The starting design is a 75-residue minibinder against NrdI from Ruegeria sp.

Target sequence: MVGLVYYSSRSGNTARLMERLGLEALRLPQTEPSPEVDAPYVLVTPTFADGEGRGAVPKPVIKFLNNSRNRALLRGVIAGGNRNFGDTFALAGDVIAKKCNVPVLYRFELAGTETDIARMRAGLARFWAAQEQQTCLTQA

Starting design: GPLTGEEQPSVKFGQPLFRFPNTVARLYREFMIKLETALWDVLESDESDATKKEKQDKLYAEHYPAFEEAVRRSQ

Here is the predicted structure of the unmutated complex.
């Protein structure tokens, strides 16, 4: 089973998506302490559109990803957004991808559609199968 | 074979390509990615809100002229 970690603000959009997705996942806390993971994972995060200097990536996500163990185990990011943000729709995903050198795997709006859920389930299964195949080749 | 021309789903979960309404929108997103990546360490620090804002304003001023120039060249 591949790992999932997610953050959801008080709006609850990402949490509602994760409930519908129905996969095991670690929810990041709003406050301290930030957890430490011990297995590879994909991160699911909303995007903030705050102009007060806190940026697109939620602070609990930044703190989590600044732990070197957590950073090294990240394999990809799925980002939520709001189309009303226009040019910055789901920007948190692109920022994390650049900072942590991982792919953006999917972008969704608000709590996601049933199409989003179907794509994420099938895509996560395919993504981890490809990662496992790569690991097997290096262990031989 | 009977399945010629059919594309395999991408690693990106079969999502349609991200399209911008115009060149300025694309350039602005590229600018914001660079700015937000540079802001990462400022946002995480234990400094006061006032100091963080000052550093953020400096980073914005550092990156914004390149965006303005790119927009001018695209017109």

The binder's second helix lies along the target, setting W40 among hydrophobic side chains and R29 against a loop. From the first helix, binder F13 reaches another hydrophobic patch, around target L105 and L124. Every structure here is predicted, and every verdict on binding is computed from those structures rather than measured. All mutations are in the binder.

Q: Binder K12 grazes target L105 and Y106, M32 touches target L91, and I33 meets target L91, D94 and K98. Does combining K12I, M32L and I33V hurt or help predicted binding?

A: Neither, so the start remains the running best. I12 reaches target G123, R126 and F127, L32 keeps target L91, and the shorter V33 loses it. Gains and losses may cancel.

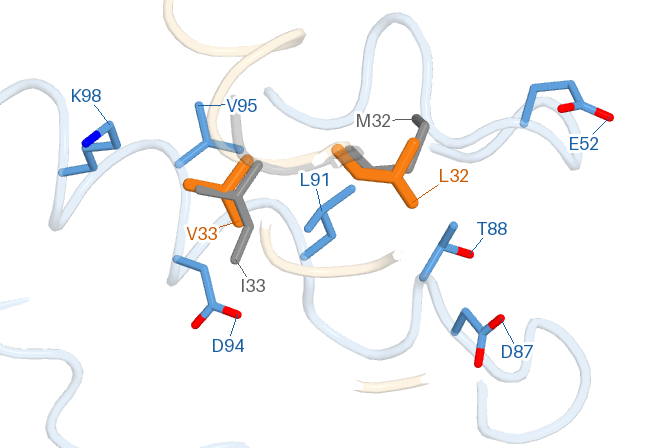
I33V and M32L near target L91, D94 and K98, with old side chains gray, new ones orange and target residues blue. These views use one predicted model apiece and draw its polar contacts as dashes; the discussion ignores those that don't recur across predictions.

Q: Binder R29 hydrogen-bonds to the backbone of target D87 and F89 and forms a salt bridge with target D94. W40 nestles among target V57, I62, L65, V95, I96 and K99, hydrogen-bonding to target N66. Is the R29Y, W40E mutant predicted to bind more strongly?

A: No, it is predicted to bind far more weakly, and cannot be placed reliably. Tyrosine cannot form the salt bridge, and glutamate probably suits the hydrophobic pocket poorly.

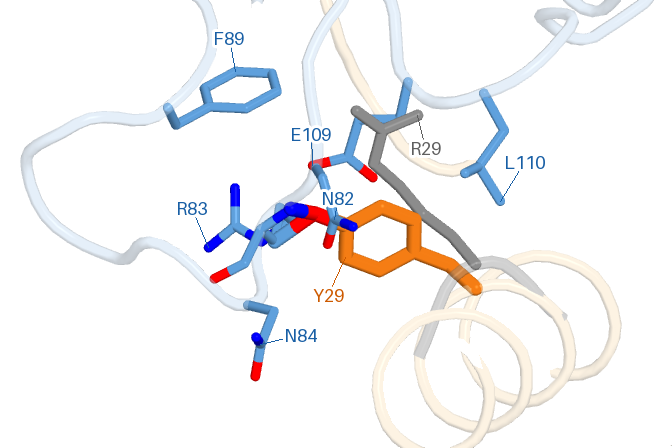
R29Y near target R83, F89 and E109, with the earlier binder overlaid on the mutant's pose.

Q: Binder E44 touches target I62 and hydrogen-bonds to target N66, while K12 and I33 sit as before. Is the K12I, I33V, E44A mutant predicted to improve on the running best?

A: Yes, an improvement, and all three mutations are carried forward. I12 again meets target G123, R126 and F127, V33 keeps target D94 and K98, and A44 makes little contact. Compared with the first mutant, this one keeps M32 and removes E44, so either difference could matter.

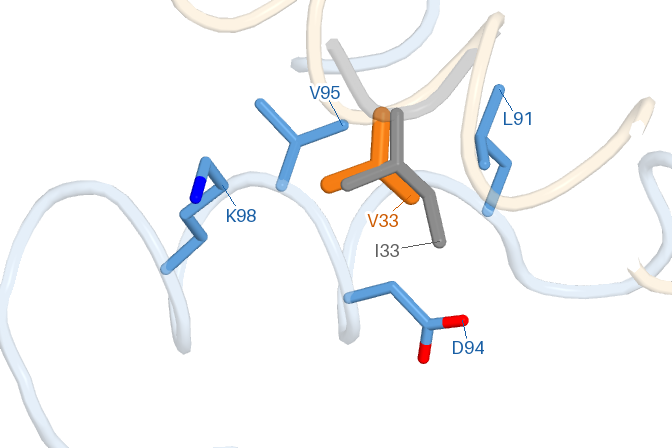
I33V beside target L91, D94 and K98.

Q: Binder E36 rests on target G55, A56 and V95, hydrogen-bonding to the A56 backbone. Would E36N bind more weakly than the running best, or more strongly?

A: Probably neither; the predictions are roughly equal, and E36 stays. N36 adds hydrogen bonds to the backbone of target G53 and G55, but I12 loses some contact, which may offset them.

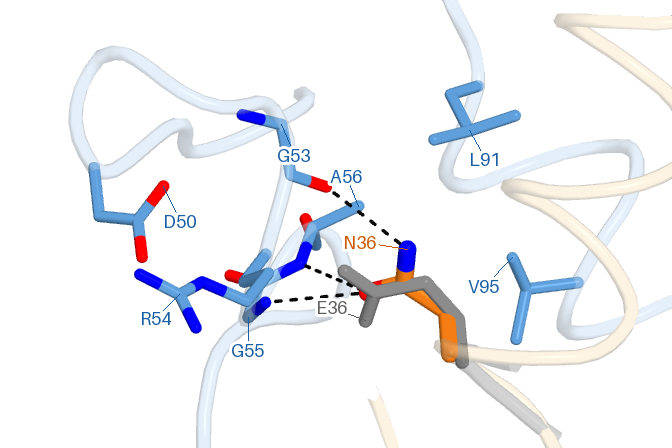
E36N beside target G53, G55, A56 and V95.

Q: Binder M32 leans on target L91, and E36 holds the backbone of target A56. Would you expect M32L with E36H to help engagement?

A: No, predicted engagement seems unaffected, and neither is kept. H36 preserves the hydrogen bond and adds target L91, while L32 adds target D87. Position 36 apparently needs no negative charge to hold this loop.

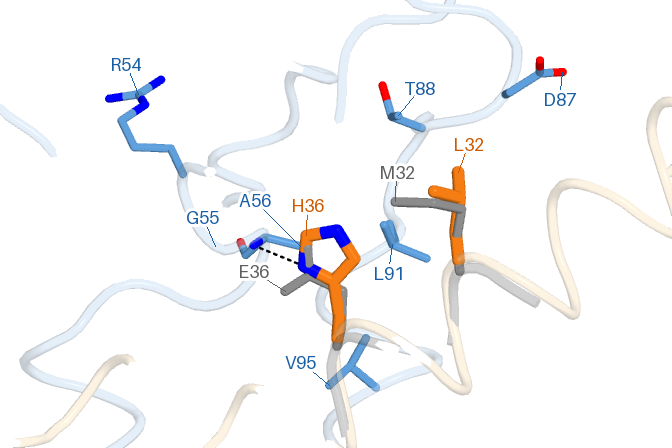
E36H and M32L near target A56, D87 and L91.

Q: Binder I12 touches target G123, R126 and F127, F18 lies against target F89 and R107, and V33 meets target D94 and K98. Do I12H, F18D and V33Y leave binding unchanged?

A: No, predicted binding goes down. H12 moves to target P103 and L105, D18 only brushes target R83, and Y33 adds target V95. Replacing hydrophobic side chains at 12 and 18 with polar ones is a plausible cause, though no mutation is isolated.

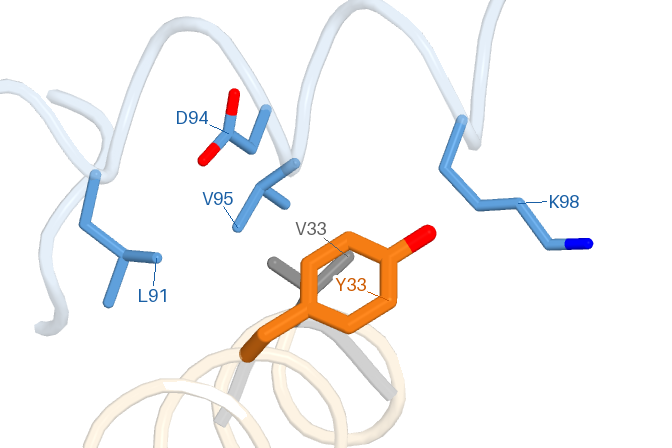
V33Y beside target D94, V95 and K98.

Q: Binder R29 pairs with target D94, V33 touches target D94 and K98, and W40 fills the pocket by target I62. Does combining R29H, V33Y and W40G hurt or help predicted binding?

A: It hurts greatly, and no dependable pose emerges. Glycine presumably leaves the pocket empty, while histidine lacks arginine's reach and steady charge.

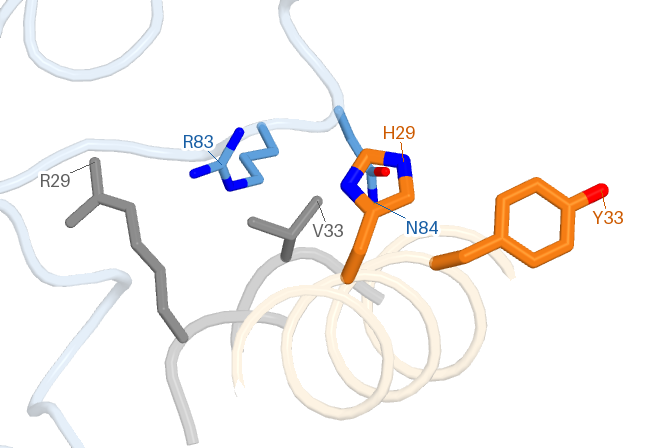
R29H and V33Y near target R83 and N84, with the earlier binder overlaid on the mutant's pose.

Q: Binder F18 contacts target F89 and R107, A25 skims target D87, and E36 bonds to target A56. Is the F18A, A25Y, E36T mutant predicted to bind more strongly?

A: No, it is predicted to bind more weakly. A18 has no lasting contact, although Y25 bonds to the backbone of target G86 and D87, and T36 to that of target G53. These bonds may not repay the packing lost at 18 and 36.

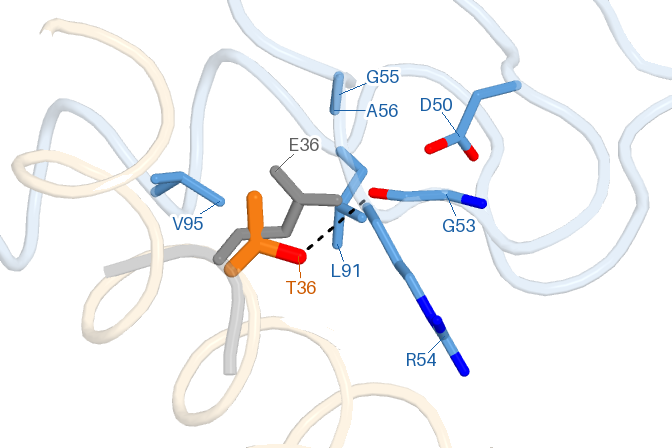
E36T near target G53, A56 and V95.

Q: Binder E7 has no regular partner, whereas R29 holds the loop around target F89 and W40 occupies its pocket. Do E7I, R29V and W40T leave binding unchanged?

A: No, predicted binding falls sharply. The binder shifts, with I7 on target F127 and A130, V29 on target D94, V95 and K98, and T40 on target N66. The short side chains at 29 and 40 probably cannot anchor the helix.

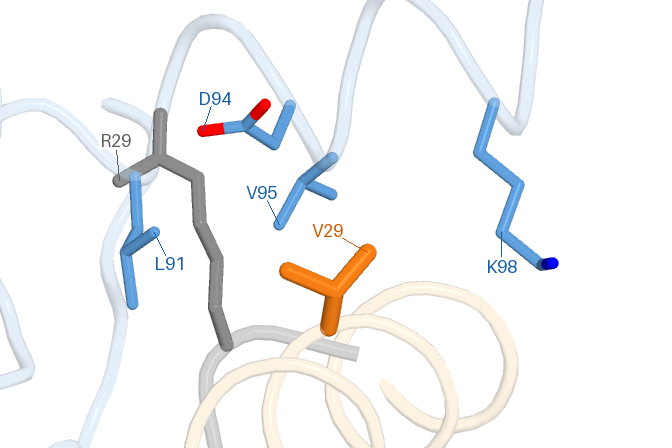
R29V near target D94, V95 and K98, with the earlier binder overlaid on the mutant's pose.

Q: Binder P9, in the first helix, touches target V104 and L105. Is P9A predicted to improve on the running best?

A: Yes, an improvement, and it is kept. A9 touches only target L105, so contacts do not explain the gain. Alanine may steady the helix by supplying the backbone NH that proline lacks.

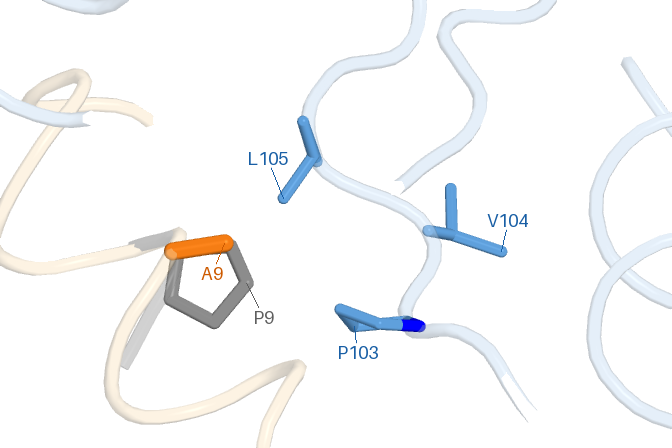
P9A beside target P103, V104 and L105.

Q: Binder G14, in a loop, hydrogen-bonds through its backbone to target R119. Would G14W bind more weakly than the running best, or more strongly?

A: More weakly, the prediction says. W14 keeps that bond and reaches target R126, but F13 loses target F127, Q15 its bond to target R107, and F18 its contact with target F89. The bulky ring seems to disturb a loop that glycine suits.

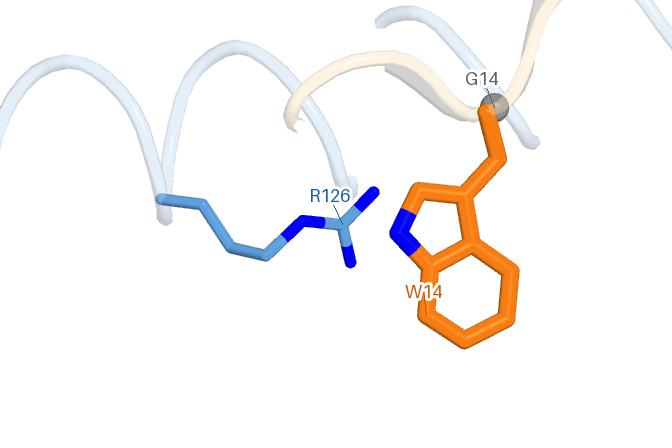
G14W beside target R126.

Q: Binder E36 still sits on target G55, A56 and V95. With A9 now in place, would you expect E36N to help engagement?

A: No, modelled engagement again seems unaffected, and E36 stays. N36 bonds to the backbone of target G53, G55 and A56, while R29 loses a bond to target A90. Extra hydrogen bonds may gain little when they replace bonds to water.

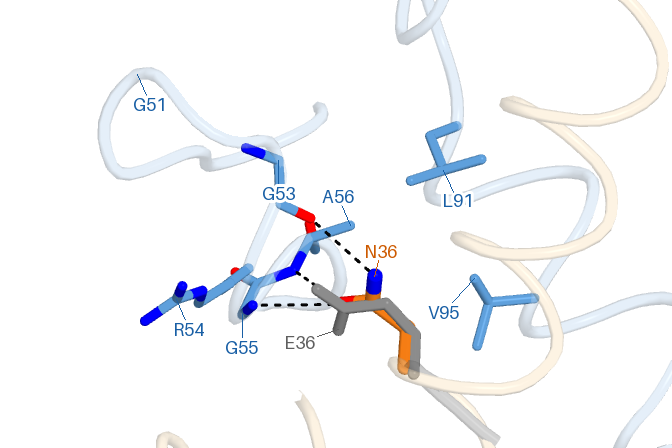
E36N near target G53, G55 and A56.

Q: Binder F13 tucks against target L105, Y106, M120, G123, L124 and F127, and R29 bonds to target D87, F89, A90 and D94. Does F13Y with R29M hurt or help predicted binding?

A: It hurts. Y13 loses target F127, and M29 rests on target T88 and L91 without arginine's polar bonds. Either those missing bonds or a hydroxyl in a hydrophobic patch could be responsible.

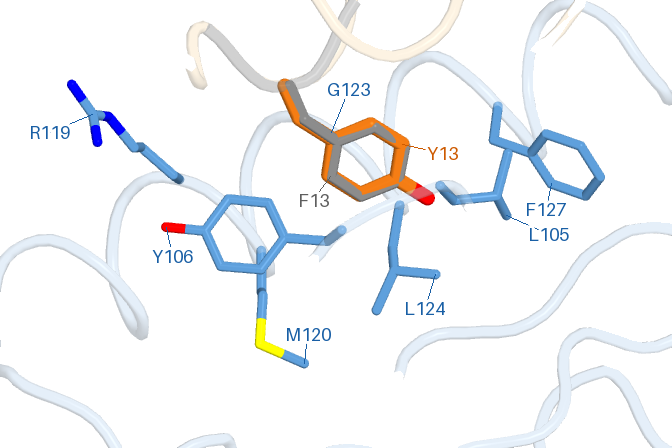
F13Y among target L105, Y106, M120, L124 and F127.

Q: Binder A44 touches target I62. Is A44Y predicted to bind more strongly?

A: No, the prediction is comparable, and A44 stays. Y44 spreads across target I62, K63 and N66, suggesting that this position has room for a ring but little need of one.

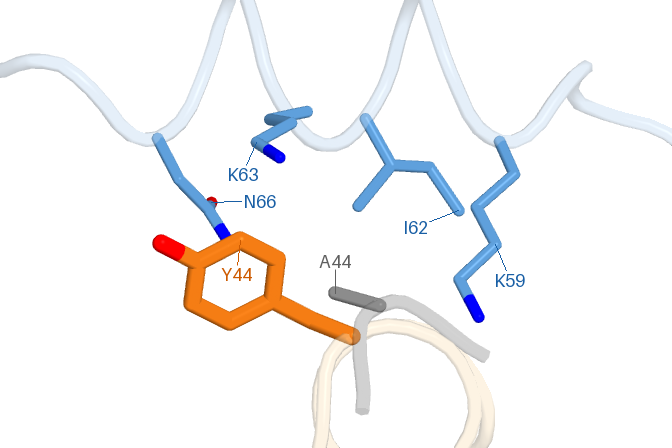
A44Y beside target I62, K63 and N66.

Q: Binder G5 scarcely reaches target P103, and L43 leans on target I62. Do G5W and L43F leave binding unchanged?

A: No, predicted binding goes up, and both join the running best. W5 covers target N101, V102 and P103, while F43 lies along target G53, R54 and G55. Flat rings probably suit these loop surfaces, though the credit cannot be divided.

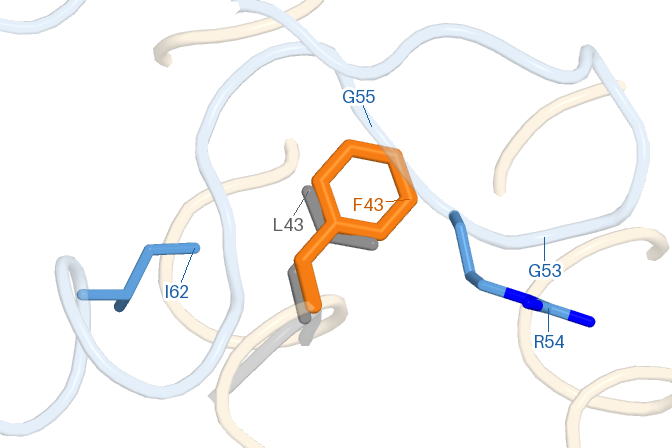
L43F near target G53, R54, G55 and I62.

Q: In the third helix, binder K53 touches target E52 and bonds to the backbone of target G51, while Q56 bonds to that of target G53. Is K53D with Q56T predicted to improve on the running best?

A: No, it is roughly equal, and neither is kept. Both hydrogen bonds disappear, T56 rests on target R54, and D53 hardly reaches it. Those bonds may matter little, or new contacts with target L137 may compensate.

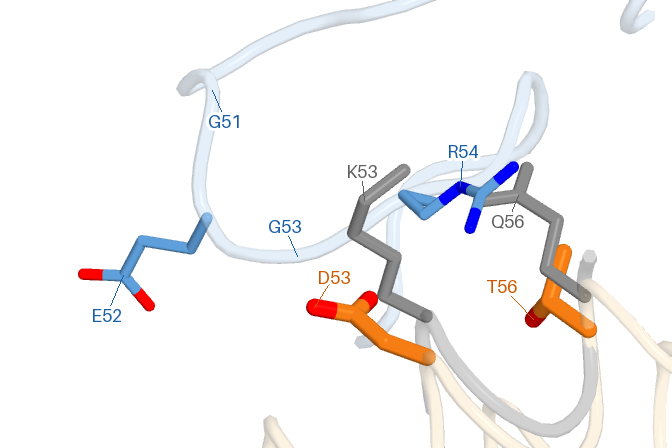
Q56T and K53D near target G51, E52, G53 and R54.

Q: Binder I12 and F13 share the patch around target F127, and W40 sits between target I62 and V95. Would the I12F, F13Q, W40T mutant bind more weakly than the running best, or more strongly?

A: Far more weakly, by prediction, and its placement is uncertain. Polar replacements at 13 and 40 likely undermine both hydrophobic anchors at once.

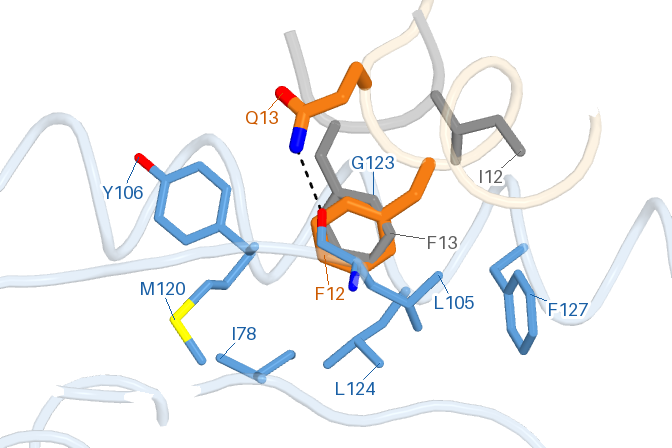
I12F and F13Q near target L105, Y106, L124 and F127.

The best design overall carries G5W, P9A, K12I, I33V, L43F and E44A, and is predicted to bind far better than the start.

Final design: GPLTWEEQASVIFGQPLFRFPNTVARLYREFMVKLETALWDVFASDESDATKKEKQDKLYAEHYPAFEEAVRRSQ

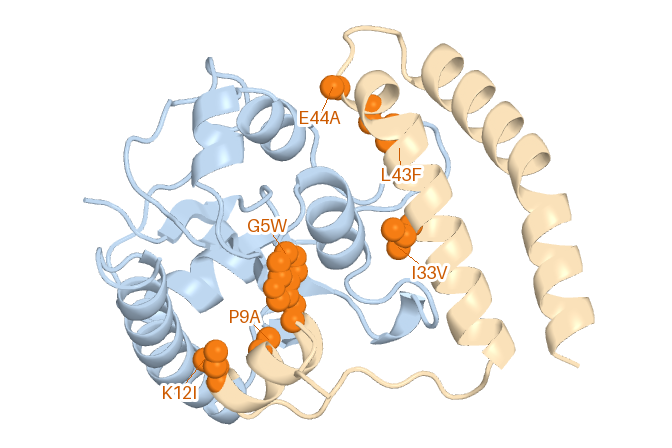
The final complex, with the target pale blue, the binder pale orange and side chains that differ from the start as orange spheres.

The predictions favor a binder with tryptophan at 40, filling the pocket around target I62 and V95, and phenylalanine at 13, against target L105 and L124. Between these sites, they favor arginine at 29 to hold the target's loop backbone and D94, and phenylalanine at 18 on target F89. Every mutant that replaces one of these fares worse, and those lacking W40 fare worst, although each also carries other mutations.

Around that core, the favored combination has aromatic rings at binder positions 5 and 43, alanine at 9, isoleucine at 12, valine at 33 and an uncharged residue at 44. Position 36 accepts glutamate, asparagine or histidine, each bonding to the target's backbone. The predictions argue against proline at 9, tryptophan at 14, small or charged residues at 40, and new peripheral contacts bought at the expense of the anchors.